# Shaping a nanobody against RbfA

Let us begin with a phenylalanine. It sits on a strand of our target, the 30S ribosome-binding factor RbfA from Actinomycetota, and in the starting model several nanobody side chains gathered around its ring. The structures and binding effects here were all predicted by computation, and nothing was measured in the laboratory.

The target: MASSRMRRVDEAIREVAADTITKQIKDPRVGFVTVTDVQTTPDLSSARVHVSIFAAPSGPDECLEALNSAHGVVQRELARQLRMKRTPTVEFVIDTTPATAARLEEILEQVDLLDEADPE

The starting nanobody: QVQLVESGGGSVQAGGSLRLSCAASGYVGSIARMGWFRQAPGKEREGVAALVVDILSAYYADSVKGRFTVSLDNAKNTVYLQMNSLKPEDTALYYCAAAMVVRPRSGSLYAVIYWGQGTQVTVSA

A model of the two together, with the target as the first chain:
């Protein structure tokens, strides 16, 4: 079971990755993607970022290739925004679980929605 | 709340043209990506065209390249899909989608996708 500190690290990486993928990765092949989970090694050497691909114009494989070719953009944002001892290497993997749709519906039910950009 | 409303669907003979519209409203901030998707009866939803909004960079499915064009009218917050040289296999329900970042009351950031209800396009031989 992951420690409470590692759970906080994973959540922080998830937020940065979600924002970065959506706002900064400009390859249109990325399409429409959400970040569902992050698993970071305790020594902070690597982070596996799980993504759900709802629809990509050229299919999920090209979307994943585009994301992985842009991992440096995400890693740079992690270094800029998070105060960790080291910046993990990021790898994107596809999340195929059905729970992703249920989680998104739950999130959307909770809010008066505001478009949120990380201002800093 | 965010709303995407498609219009411009209809029936046309093969070789004809249609222009779809998707008006976005109820959001605060900016939409990062907008796209057009379609679903024919008995088939999976497939991507047709996507636009990275801030740089106006577009990508098209191979099946529609050269025939379809996606564009944006910033003054109306509306994305268009110009469909030329239509074929019977283009018959489908066409959906607009928008990708953006939201923050629920819990304070967490999420990348989310909003979908319109769809507009029917029918191309007869």

Numbering runs sequentially along each chain, without an antibody scheme. That phenylalanine is target F32, and the binder met it with R33 of CDR1, framework F37, and A97, A99 and I113 of CDR3. Elsewhere, CDR2 lay against target K26 and P28, while CDR3 reached across the helices. Each design was one edit to the parent sequence, meaning the best so far, and was compared with it.

## Along the helix and beside the ring

We start in CDR3 with L109E, which brought a large predicted loss. The binder's leucine had rested against target E15, with its backbone hydrogen-bonded to R14 and E15. With glutamate there, the complex could not be modelled reliably. A negative charge beside an acidic stretch of helix was plausibly part of the trouble.

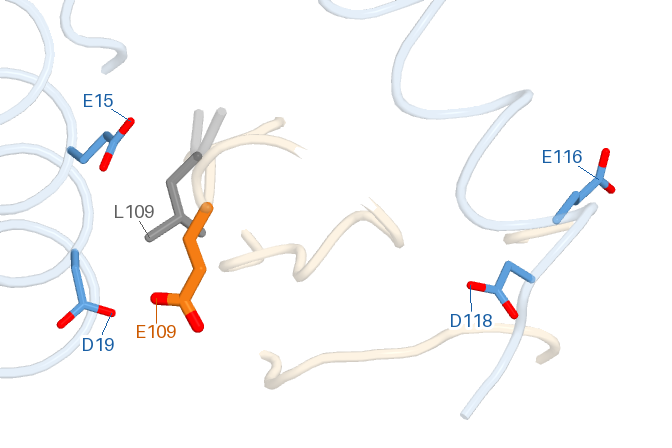
L109E near target E15, D19, E116 and D118, with the old side chain in gray, the new one in orange and target residues in blue. Only one of the repeated predictions is pictured each time, with dashes for its possible hydrogen bonds; some don't hold up in repeat predictions, and the text doesn't count them.

A111Q was predicted to be neutral. Like the alanine, the glutamine touched target A18 and T34, and it added hydrogen bonds to T22 and the backbone of V33 and V35. Meanwhile, binder Y110 lost contact with target R14. That loss, or the cost of taking an amide out of water, may have cancelled the new bonds. The parent sequence stayed as it was.

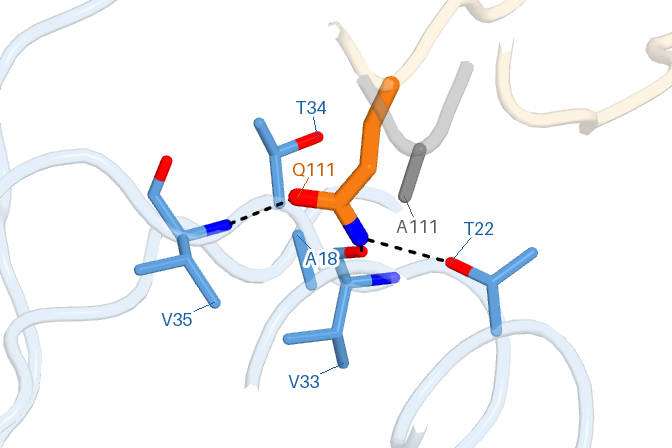
A111Q with target A18, T22, V33, T34 and V35.

With G35D, at the end of CDR1, computed binding went down sharply. The glycine had only grazed target F32, and the aspartate design found no dependable placement. Presumably there was little room beside the ring, and little to compensate a buried charge.

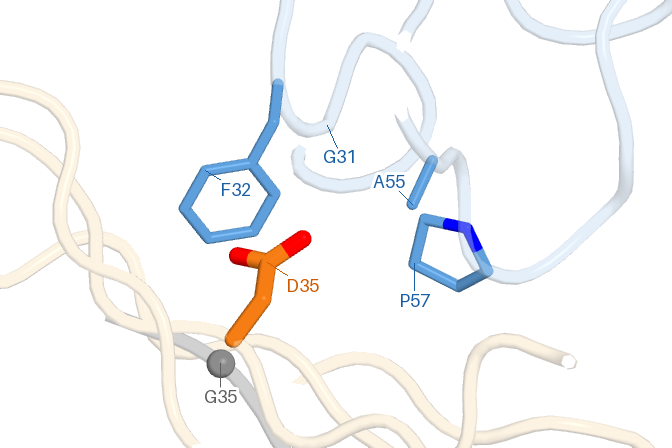
G35D laid onto the earlier design's pose, with target G31, F32, A55 and P57.

Back in CDR3, S108Y was predicted to be strongly deleterious. The serine had brushed target E11, R14 and E15, whereas tyrosine left the binder's position uncertain. I would infer that an aromatic ring was too bulky this close to the helix.

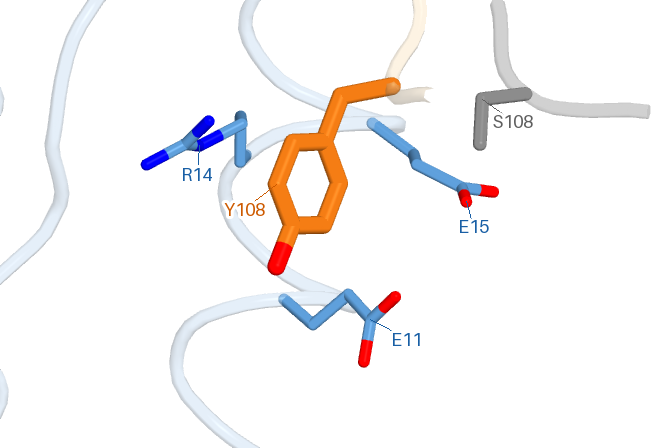
S108Y beside target E11, R14 and E15.

## The rim of CDR1 and the two ends of CDR3

S30T left predicted affinity essentially unchanged. Neither serine nor threonine at this CDR1 position made lasting contact with the target, so the extra methyl group had little to act on. The edit was not kept.

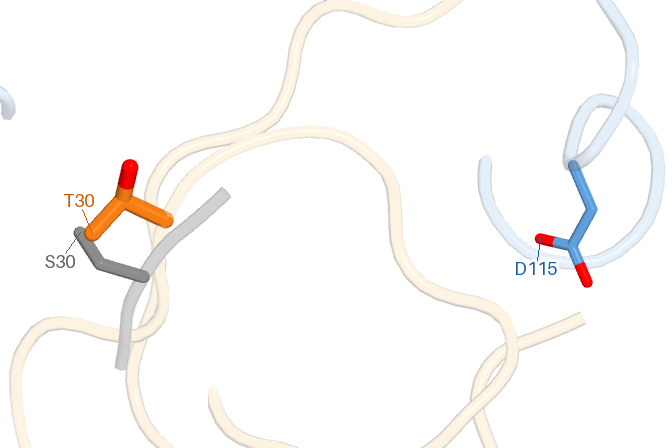
S30T with target D115.

A99L, near the start of CDR3, was predicted to be beneficial. Alanine had touched only target F32; leucine kept that contact and also reached T22. Binder I113 gained a contact with target T34 as well. The longer nonpolar side chain probably filled space between the target's helix and strand. This design became the parent sequence.

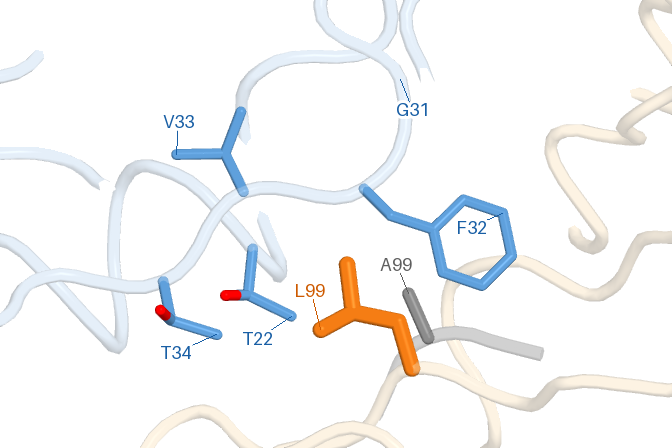
A99L among target T22, G31, F32, V33 and T34.

G26S made no real difference to computed binding. This CDR1 position had no persistent target contact before or after. Binder Y114, whose starting contact with target L108 was absent in the parent sequence, regained it here, to no evident benefit. The glycine stayed.

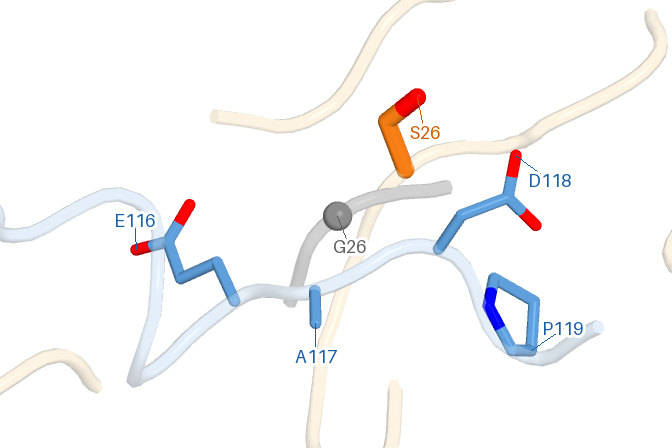
G26S with target E116, A117, D118 and P119.

Predicted affinity fell with S108T. In the parent sequence carrying L99, binder S108 formed hydrogen bonds to target E11 and E15, but threonine only skimmed those residues and R14. It still had a hydroxyl, so its branched shape may have crowded the site or constrained the loop.

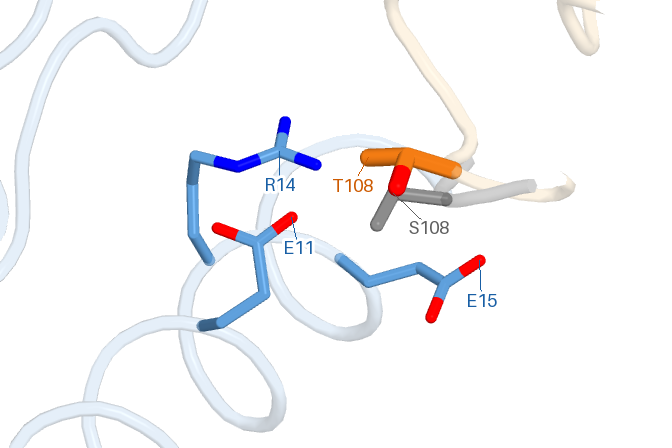
S108T beside target E11, R14 and E15.

## The strands and the neighbouring loop and helix

I113K produced a large predicted loss. The binder's isoleucine, in CDR3, had nestled against target F32, T34 and F54, and the lysine design yielded no trustworthy arrangement. This largely nonpolar patch seemed to need a compact hydrophobic partner, and offered a charged amine little in exchange for water.

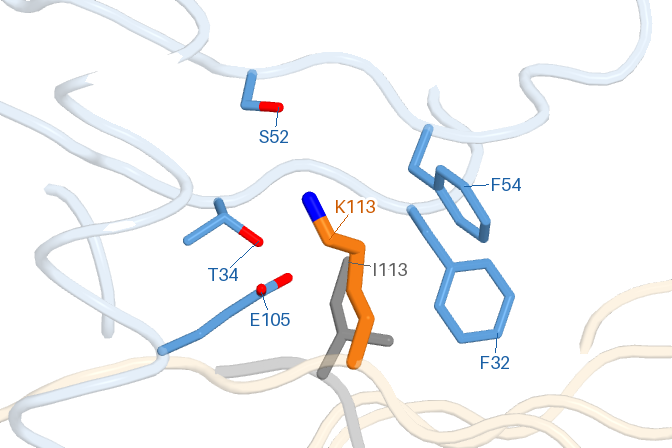
I113K with target F32, T34, S52, F54 and E105.

R33I was expected to reduce affinity greatly. This CDR1 arginine had hydrogen-bonded to the backbone of target I25, D27 and G31 while lying against G31 and F32. With isoleucine, no convincing complex emerged. Arginine can reach into a loop and donate hydrogen bonds to its carbonyls, which a short hydrocarbon side chain cannot. So sitting next to F32 apparently did not make every position a hydrophobic one.

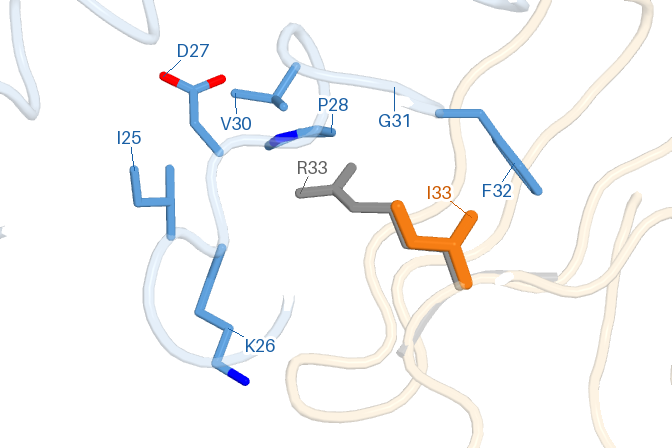
R33I laid onto the earlier design's pose, with target I25, K26, D27, P28, V30, G31 and F32.

For V101Y, predicted affinity fell steeply. The valine in CDR3 had leaned on target T22 and K23, and with tyrosine the model could not place the binder with confidence. A small branched side chain probably fitted this helical surface where a large ring could not.

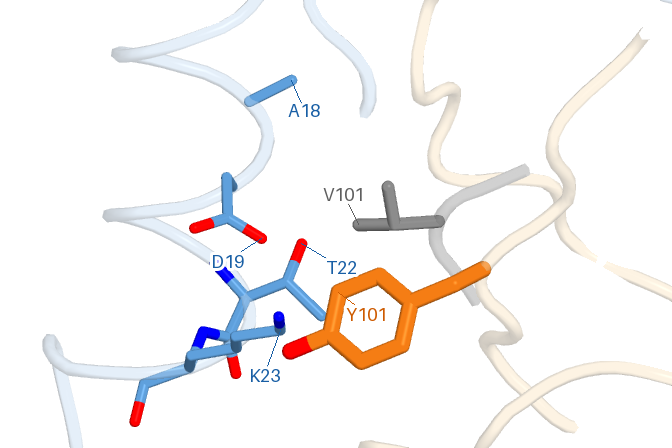
V101Y with target A18, D19, T22 and K23.

## CDR3 and the acidic surfaces

L109F was predicted to be highly deleterious. In the parent sequence, the leucine contacted target E15 and D19 and made its backbone hydrogen bonds to R14 and E15. Phenylalanine kept only D19, and the binder shifted. Binder W115 picked up target A55, but binder D54, L99 and I113 lost contacts with target K26, T22 and T34, respectively. Hydrophobicity alone was apparently not enough at this position.

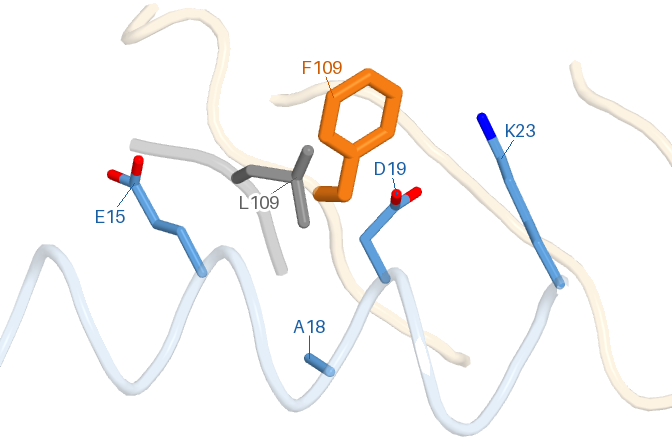
L109F with target E15, A18, D19 and K23.

Computed binding dropped heavily with Y114D, at the end of CDR3. Neither side chain held a stable target contact, yet the binder moved. Its Q1 met target D112 and its Y27 bonded to the backbone of D115, while its D54, S108 and I113 lost contacts with target K26, E15 and T34, respectively. Direct contacts at the edited position did not explain this. The tyrosine may have supported the loop, or the aspartate may have been repelled by the target's acidic tail.

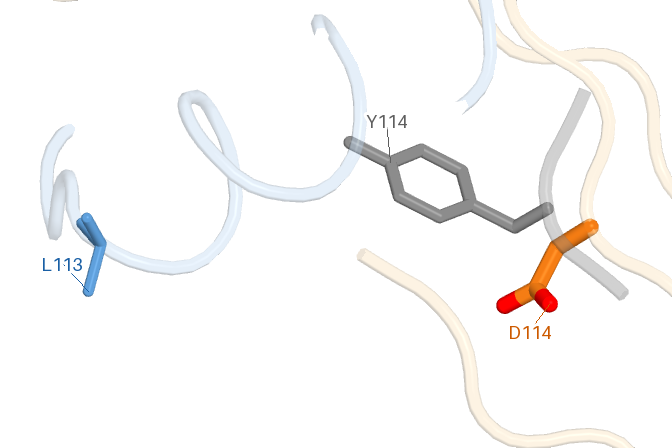
Y114D with target L113.

L109S gave a large predicted loss, too. The leucine's contacts with target R14, E15 and D19 gave way to a complex that could not be reliably positioned. Serine has the same backbone groups, so the side chain evidently mattered. With glutamate, phenylalanine and serine all faring badly, leucine's size and shape may have been what held that backbone against the helix.

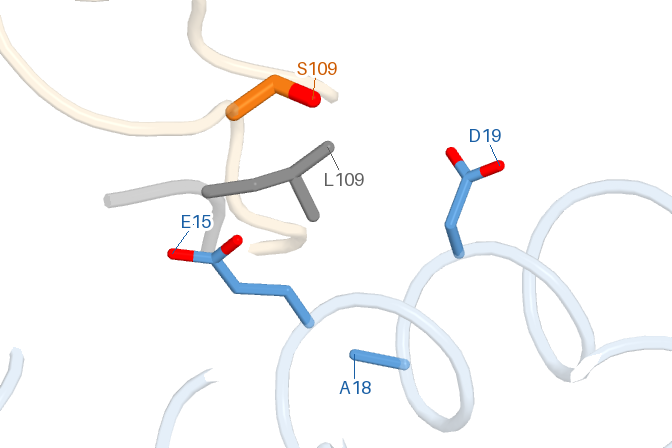
L109S with target E15, A18 and D19.

S108G was expected to enhance affinity. Glycine gave up the serine's hydrogen bonds to target E11 and E15, and only lightly touched those residues and R14. Further along the loop, binder R105 gained contact with target L114. Taken with tyrosine and threonine, this suggested that room or backbone freedom mattered more here than a hydroxyl. The edit was carried forward.

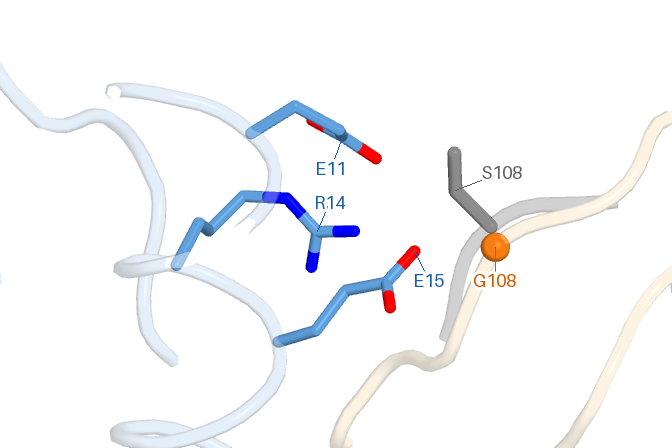
S108G beside target E11, R14 and E15.

## The whole interface

The best design overall was A99L+S108G. Its predicted binding was much stronger than that of the starting nanobody, although the modelled interface was only moderately confident.

The final sequence: QVQLVESGGGSVQAGGSLRLSCAASGYVGSIARMGWFRQAPGKEREGVAALVVDILSAYYADSVKGRFTVSLDNAKNTVYLQMNSLKPEDTALYYCAALMVVRPRSGGLYAVIYWGQGTQVTVSA

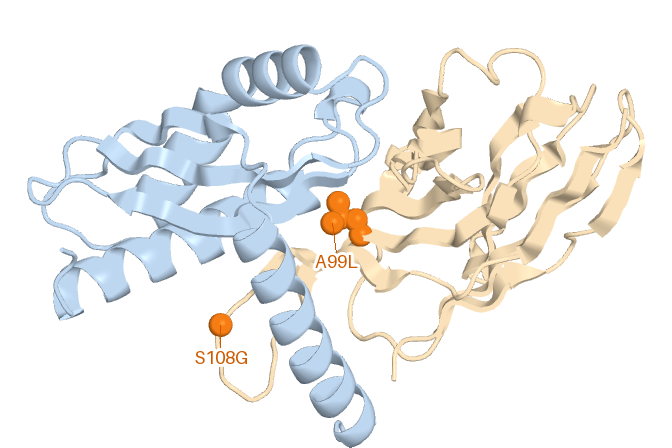
The final complex, with the target in pale blue, the binder in pale orange and the side chains that differ from the start as orange spheres.

So what does this target want from a binder? The predictions favor nonpolar side chains around target F32, with binder L99 spanning to T22 and binder I113 covering T34 and F54. They favor arginine at binder position 33 to engage the backbone of the neighbouring target loop. Along the target helix, they favor a compact valine at binder position 101, glycine at 108 and leucine at 109. The salt bridge from binder D54 to target K26 persisted in the final model, but was never tested by an edit.

The predictions argue against charge at binder positions 35 and 113, aromatic rings at 101, 108 and 109, and glutamate or serine at 109. Binder Y114 is better kept than turned into aspartate, even without a lasting contact. Small edits on the CDR1 rim and extra hydrogen bonds from binder position 111 brought no predicted gain; a close fit around the phenylalanine and along the helix appeared to count for more.